# Designing a Minibinder for a Virgibacillus SLAP Domain, One Mutation at a Time

The target is a SLAP domain-containing protein from the bacterium Virgibacillus; the sequence shown may be only one domain of it. SLAP domains are best known from proteins of the bacterial surface layer.

Target sequence: MKQKLQFEPAWDKTISKRDRREIEQTFDSLISLPKSGIHFSLLRQAKNYQNSLLLTVLIHNRNSEPFVFDNPVLQYRMDDLIFARHAFVFSYTIPKKTSLPWTFIFPAGTYTEQATRLQGKLEIAARLA

The binder is a minibinder of 94 residues. Each chain is numbered from its own first residue.

Starting binder sequence: MKYKLKLKAEKDGMTLSIKKDNVKGSVFIEKEQEELVKAVVEEYDGKILSEEELKELKKAVEEKVEEYEKSGHGTMILLFSDILKAIEKVLASN

Co-folded model of the target and the binder:
């Protein structure tokens, strides 16, 4: 079964042709990802006027089964440097072999200033005890 | 205080500008998103606004940011956040 690119209705209604093309191109590069597991491809890193860090990603479920996010802890890291770590209110089931765009918002105080200048990697992190 | 809001057509979109005296905030809006922005700002296009009217527009834009935050739509969050920043830049110049 081939990986599918899916858009939530709110995205589908508002996304520009240029942004859709960029997402599709990032999706086409998924062949370089491992053939199983949950992965994130960074689409955009930005800061809003309230000093929240916005990470727009493609979420890839490369598994043959649906994956359930239940308020995950995500971290944004480059090598050994953790730029940001946050527990998200995000309950979502990603269908098997499906990729979908989403923006995770890291509030002010949850990320270091390196996160605004350097490109890291988003990943699921272990919950703190 | 008096503020002027203008939408200017461009080749591949439009520019929203908000001015007071020598202070200007501006945002480029891509063609595909023009109608979504116009739904919020078009009634003010070409008009001189009072501070109260500009604050009403600010609130309407804040509501759009909140709407797109709930759907995780980063591009629209950033677009309307940029519009908020332009409004606040001009308001802060009082």
């Amino acid at each position: 079964m081939k990986q599918k690119l899916q858009f939530e209705p709110a995205w589908d209604k508002t996304i520009s042709k240029r942004d859709r093309r960029e997402i599709e191109q990032t999706f086409d590069s998924l062949i370089s990802l491992p053939k199983s597991g949950i992965h994130f491809s960074l689409l955009r890193q930005a800061k809003n006027y309230q000093n929240s860090l916005l990470l727009t990603v493609l979420i890839h479920n490369r598994n043959s089964e649906p994956f359930v996010f239940d308020n995950p802890v995500l971290q944004y890291r480059m090598d050994d440097l953790i730029f940001a770590r946050h527990a998200f209110v995000f309950s979502y089931t990603i269908p098997k072999k499906t990729s979908l765009p989403w923006t995770f918002i890291f509030p002010a105080g949850t990320y270091t200033e390196q996160a605004t200048r350097l490109q890291g990697k988003l990943e699921i992190a272990a919950r703190l005890a | 205080m008096k503020y002027k809001l203008k939408l200017k057509a461009e080749k591949d979109g439009m520019t929203l500008s908000i001015k007071k005296d020598n202070v200007k905030g501006s945002v480029f809006i891509e063609k595909e998103q023009e109608e979504l922005v116009k739904a919020v700002v078009e009634e003010y296009d070409g008009k001189i606004l009072s501070e109260e009217e500009l604050k009403e527009l600010k609130k309407a834009v804040e509501e759009k940011v909140e709407e797109y935050e709930k759907s995780g739509h980063g591009t629209m969050i950033l677009l309307f956040s940029d519009i908020l920043k332009a409004i606040e830049k001009v308001l802060a110049s009082n």

The site on the target has three parts. A helix offers A10, W11 and T14, which are small or aromatic, and then the charged pair R18 and D19. The loop just before R18 adds I15 and S16. Beside them, strands present a mixed surface: R44, A46, K47, N48, L54 and T56, then W102, T103 and I105, with Y49 and Q50 in a nearby loop.

The starting binder meets this surface mostly with its third helix, where M76, I77, L78 and L84 make largely nonpolar contacts. Just before that helix, the backbone of G72 and G74 hydrogen-bonds to the target's T103, while H73 sits against the target's A10 and W11. At the other edge, E30 forms a salt bridge with the target's R18.

Nothing here was tested at the bench: the structures, and every verdict on binding, come from computation. Each trial alters the running best, which is replaced only when a variant is predicted to beat it.

## 1. Trial 1: E30R + L78I

Against the target, the E30R + L78I variant is predicted to perform on par with the running best, so the starting design stays. On strand 3 of the binder, E30 pairs with the target's R18; R30 reverses the charge and pairs with the target's D19 instead. On helix 3, L78 rests on the target's A46 and L54, and I78 on N48 and L54. The level result probably reflects like replacing like: one salt bridge for another, one branched nonpolar side chain for another.

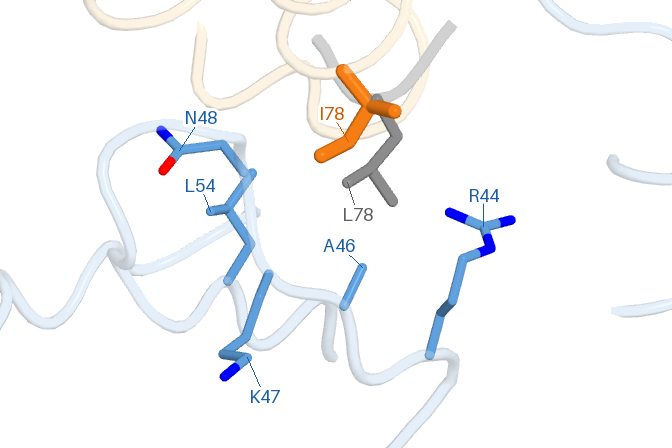
L78I near the target's R44, A46, K47, N48 and L54, with the old side chain in gray, the new one in orange and the target in blue. Only one of the repeated predictions is pictured each time, with dashes for its possible hydrogen bonds; the discussion ignores those that don't recur across predictions.

## 2. Trial 2: H73F

Versus the running best, the H73F variant is probably an equally good binder, and the starting design is kept. H73, in the loop before helix 3, touches the target's A10 and W11 and hydrogen-bonds to T14. F73 keeps the first two contacts and packs against T14 without the hydrogen bond. The likely reading is an even trade of polar contact for nonpolar contact.

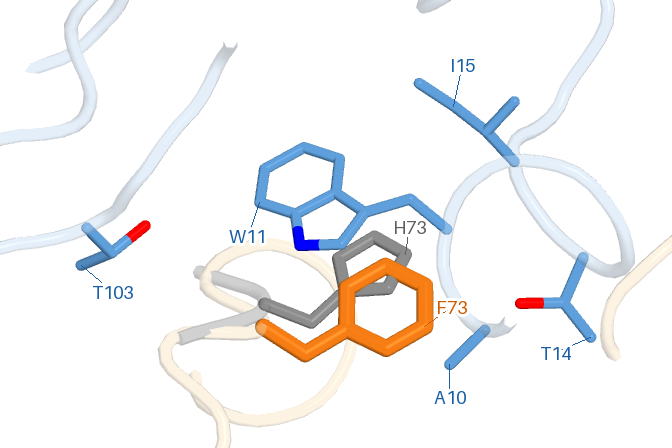
H73F near the target's A10, W11, T14, I15 and T103.

## 3. Trial 3: S81L

S81L is predicted to make binding no different, and the starting design still stands. On helix 3, S81 only grazes the target's N48 and Y49, whereas the larger L81 packs against both. Meanwhile, the neighboring L78 loses its contact with the target's L54. Perhaps the gain and the loss cancel.

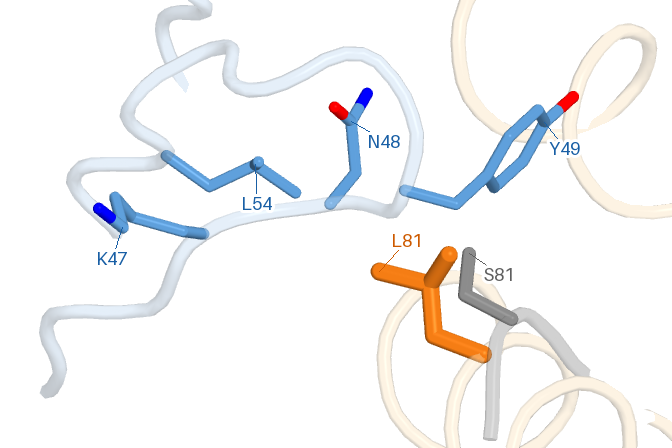
S81L near the target's K47, N48, Y49 and L54.

## 4. Trial 4: Q33Y

For the Q33Y variant, binding to the target probably improves, and this variant becomes the running best. Q33 lies in a loop and makes only slight contact with the target's T14 and S16. Y33 packs on S16 and hydrogen-bonds to both S16 and D19. Tyrosine plausibly suits this polar edge because it combines a large aromatic ring with a hydroxyl group.

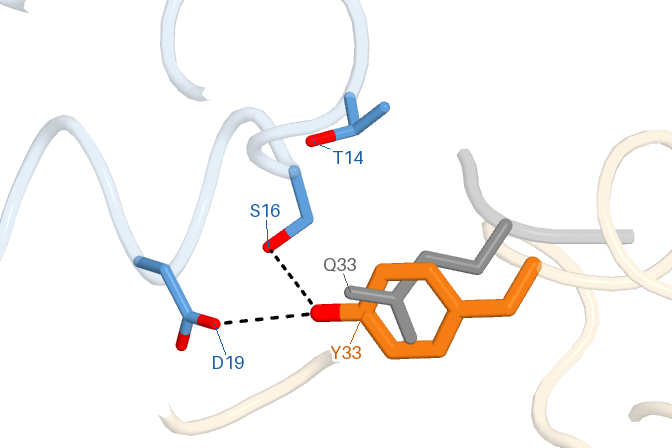
Q33Y near the target's T14, S16 and D19.

## 5. Trial 5: G74A + K85Y

With G74A + K85Y in place, binding is predicted to fall, so the Q33Y design remains the running best. At the start of helix 3, A74 keeps the backbone hydrogen bond to the target's T103 and adds contact with T56 and T103. Farther along, Y85 still packs on the target's Y49, as K85 does. The contacts therefore do not explain the loss, and the two mutations cannot be separated.

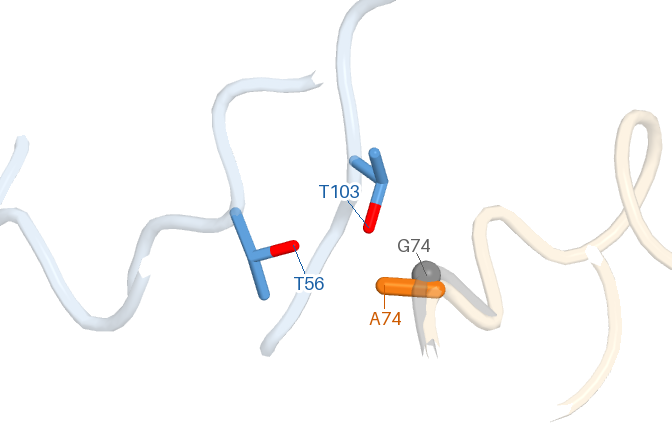
G74A near the target's T56 and T103.

## 6. Trial 6: H73F

Following H73F, this binder is predicted to bind the target more strongly, and it becomes the running best. The mutation is the one from trial 2, now made alongside Y33. Here H73 packs on the target's W11 and hydrogen-bonds to T14; F73 instead packs on A10, W11, T14 and I15. The wider nonpolar contact may be what helps, although the contacts do not settle why the same change only broke even before.

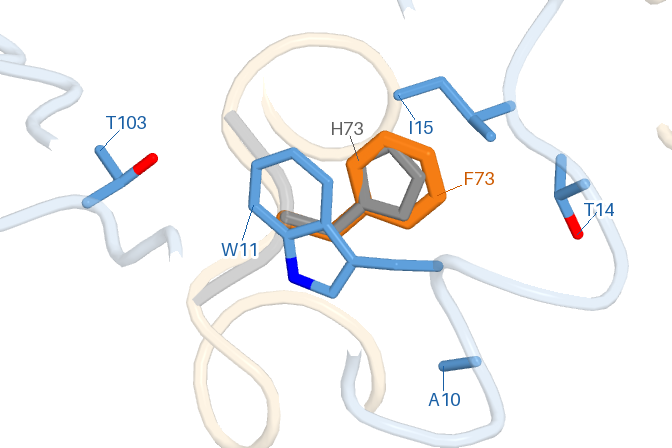
H73F, made alongside Y33, near the target's A10, W11, T14, I15 and T103.

## 7. Trial 7: E69A + G72W + E88I

Against the target, the E69A + G72W + E88I variant is predicted to perform worse than the running best, which is unchanged. W72 keeps its backbone bonds to the target's T103 and gains broad contact with F88, F90, W102 and I105. A69, on helix 2, loses E69's contact with I105, and I88, on helix 3, loses E88's hydrogen bond to Y49. The polar loss at Y49 may contribute, but three mutations arrive together and none can be singled out.

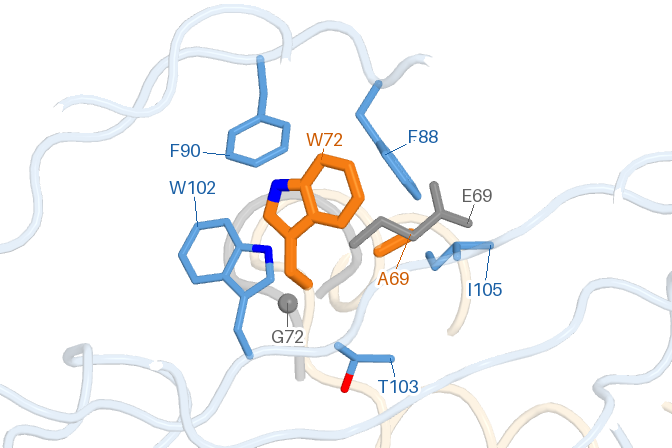
G72W and E69A near the target's F88, F90, W102, T103 and I105.

## 8. Trial 8: S71I + L78N

Versus the running best, the S71I + L78N variant is probably the weaker binder, and it is not carried forward. At the end of helix 2, I71 keeps the backbone hydrogen bond to the target's W11 and adds side-chain packing there. On helix 3, N78 gives up most of L78's contact with A46, N48 and L54. Placing a polar side chain against A46 and L54 is a plausible cause, though the pair was not tested separately.

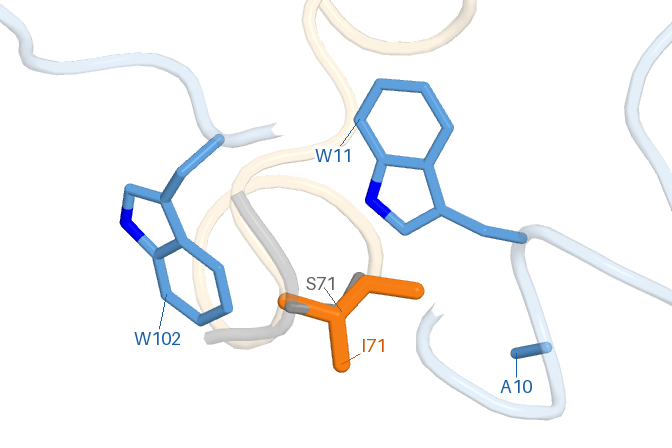
S71I near the target's A10, W11 and W102.

## 9. Trial 9: T75S

T75S is predicted to make binding no different, and the running best stays as it is. T75, on helix 3, lies at the fringe of the target's D19 and R44, and S75 does the same. The two side chains differ by one methyl group, and with so little contact at stake, a neutral result is unsurprising.

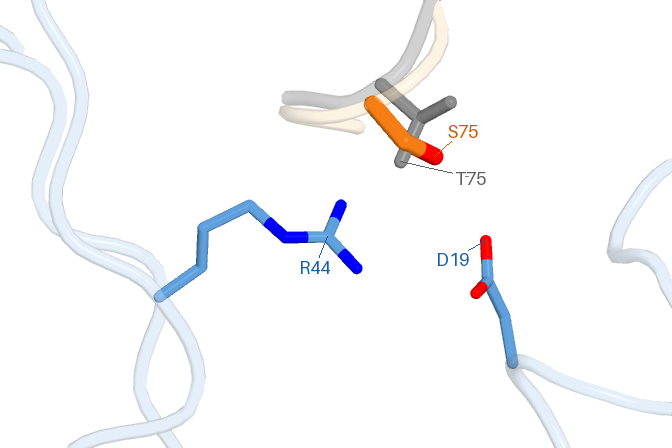
T75S near the target's D19 and R44.

## 10. Trial 10: Y33L + F73M

For the Y33L + F73M variant, binding to the target probably deteriorates by a large margin, and the running best is retained. Y33 packs on the target's T14 and S16 and hydrogen-bonds to D19; L33 merely grazes T14. M73 still packs on A10 and W11 but loses T14 and I15. Leucine cannot replace tyrosine's hydrogen bond, which may matter here, but the drop belongs to the pair.

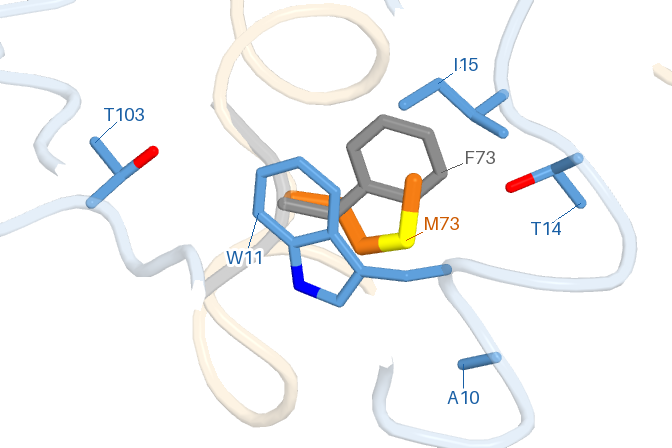
F73M near the target's A10, W11, T14, I15 and T103.

## 11. Trial 11: E30D + V65H

With E30D + V65H in place, binding is predicted to rise, and this variant becomes the running best. D30 preserves the salt bridge with the target's R18. On helix 2, V65 has no lasting contact with the target, while H65 packs on Y49. Nearby, S81 gains contact with N48 and a side-chain hydrogen bond to the backbone of Y49. The new aromatic contact at Y49 is a reasonable explanation, but the two mutations were not separated.

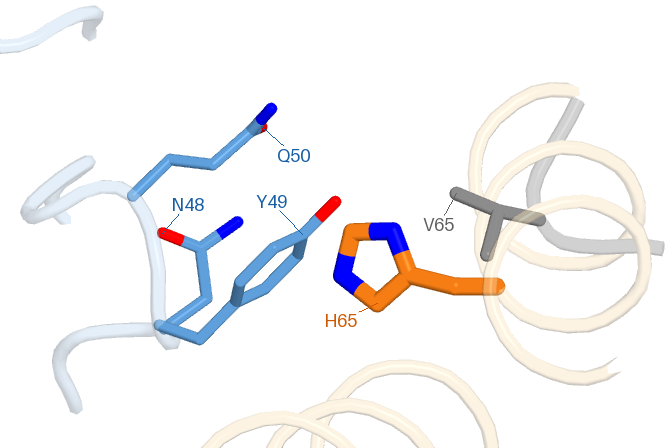
V65H near the target's N48, Y49 and Q50.

## 12. Trial 12: K85N

Following K85N, this binder is predicted to bind the target more weakly, so it is set aside. On helix 3, both K85 and N85 pack on the target's Y49. Around them, however, H65 loses its contact with Y49, and S81 loses both N48 and the hydrogen bond to Y49's backbone. Asparagine is shorter than lysine and uncharged, which may leave this corner less well supported.

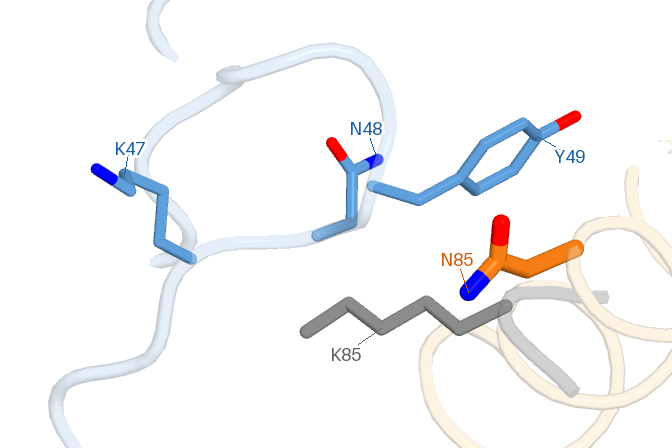
K85N near the target's K47, N48 and Y49.

## 13. Trial 13: F73L

Against the target, the F73L variant is predicted to perform on par with the running best, which keeps its place. F73 packs on the target's A10, W11, T14 and I15; L73 holds the first three and loses I15. Leucine is also bulky and nonpolar, which probably accounts for the small difference. An aromatic ring does not seem essential here.

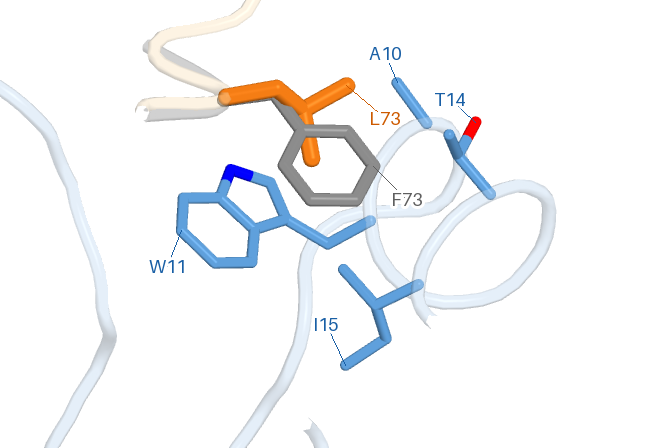
F73L near the target's A10, W11, T14 and I15.

## 14. Trial 14: V27A + E32D + E69S

Versus the running best, the V27A + E32D + E69S variant is probably the stronger binder, and it becomes the running best. Position 27, on strand 3, has no steady contact with the target before or after. In the loop, D32 still packs on the target's S16 but loses E32's side-chain hydrogen bond to the backbone of K17. On helix 2, S69 only skims I105, where E69 packed. The listed contacts shrink, so they do not explain the gain, and no single mutation can claim it.

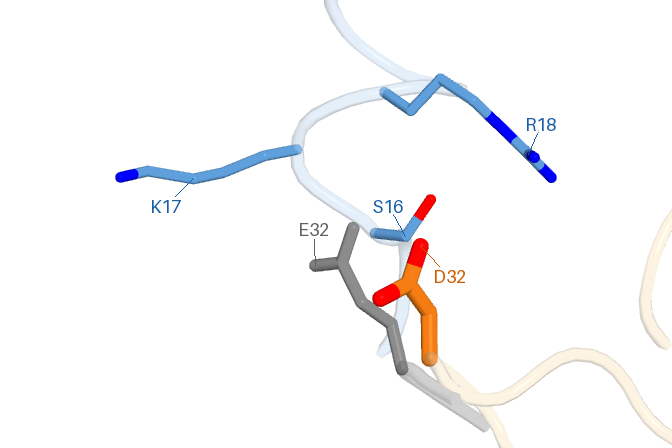
E32D near the target's S16, K17 and R18.

## 15. Trial 15: D30Q

D30Q is predicted to make binding no different, and the running best is kept. D30 forms a salt bridge with the target's R18; Q30 has no charge and hydrogen-bonds to D19 instead. The site offers polar partners of either charge at this edge, which probably lets one interaction stand in for the other.

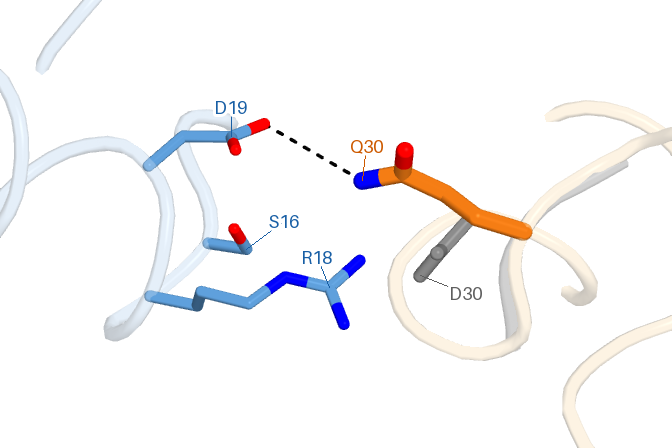
D30Q near the target's S16, R18 and D19.

## 16. Trial 16: K70H

For the K70H variant, binding to the target probably stays the same, and the running best does not change. K70, on helix 2, comes only marginally near the target's W102, and so does H70. With so little contact to alter, the swap likely has little to act on.

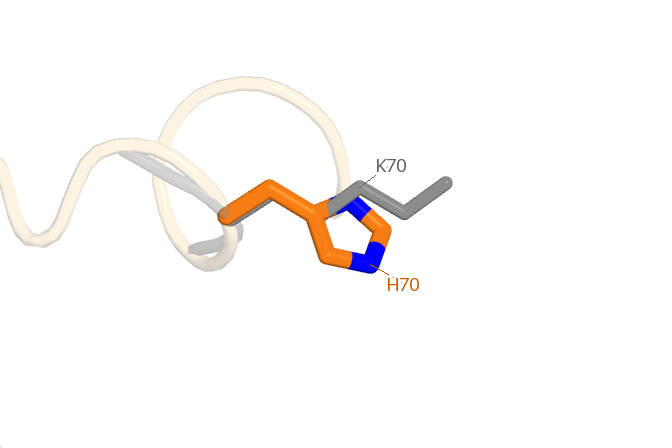
K70H, with no target residue close enough to be drawn.

## 17. Trial 17: L84W + E88S

With L84W + E88S in place, binding is predicted to stay level, and the running best remains. On helix 3, W84 packs on the target's Y49 just as L84 does, while S88 loses E88's contact with the same residue. Elsewhere, D32 gains a salt bridge with R18, but Y33 loses I15 and M76 loses T14. These shifts may offset one another.

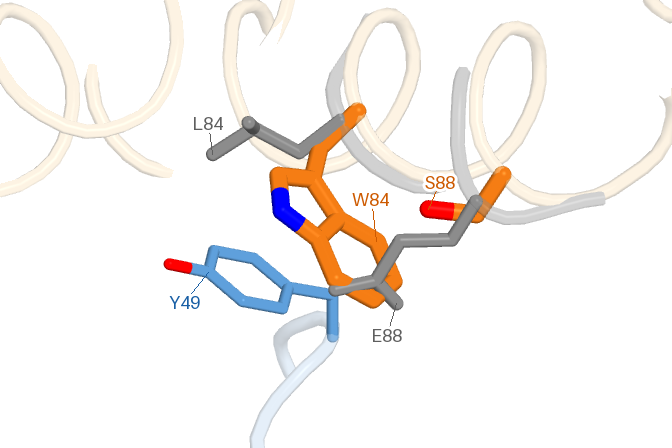
L84W and E88S near the target's Y49.

## The overall best design

The overall best is the variant from trial 14. It carries V27A, E30D, E32D, Q33Y, V65H, E69S and H73F, and is predicted to bind far better than the starting design.

Final binder sequence: MKYKLKLKAEKDGMTLSIKKDNVKGSAFIDKDYEELVKAVVEEYDGKILSEEELKELKKAVEEKHEEYSKSGFGTMILLFSDILKAIEKVLASN

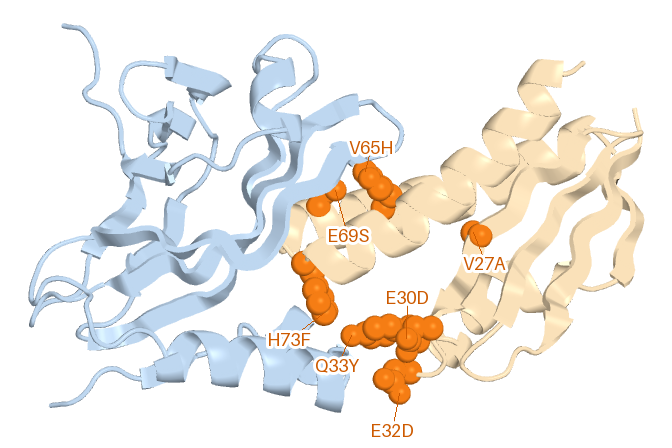
The whole final complex, with the target in pale blue, the binder in pale orange and the side chains that differ from the start as orange spheres.

## What this target wants from a binder

The predictions favor a bulky nonpolar side chain at binder position 73, facing the target's A10, W11 and T14. Phenylalanine matches or beats histidine, depending on the background, and leucine does as well as phenylalanine. Methionine appears only in a pair that fares much worse.

At position 33, they favor tyrosine, which pairs ring contact with hydrogen bonds near the target's S16 and D19. Losing it is risky, though leucine was tried only alongside F73M. Position 30 is forgiving: glutamate, aspartate, arginine and glutamine all find a polar partner in R18 or D19, although some were tested only in combination.

Along helix 3, position 78 seems to want a branched nonpolar side chain against the target's L54, and asparagine is best avoided, with the caution that both substitutions there came with others. Near the target's Y49, lysine at 85 is the safer choice, since asparagine weakens predicted binding and tyrosine appears in a weaker pair. Histidine at 65 is promising but unproven alone.

Finally, the backbone hydrogen bonds from 72 and 74 to the target's T103 are worth keeping. Both positions are glycine in the best design, and the variants that enlarge them fare worse, even with those bonds intact and always with other mutations present. More contact, then, is not automatically better.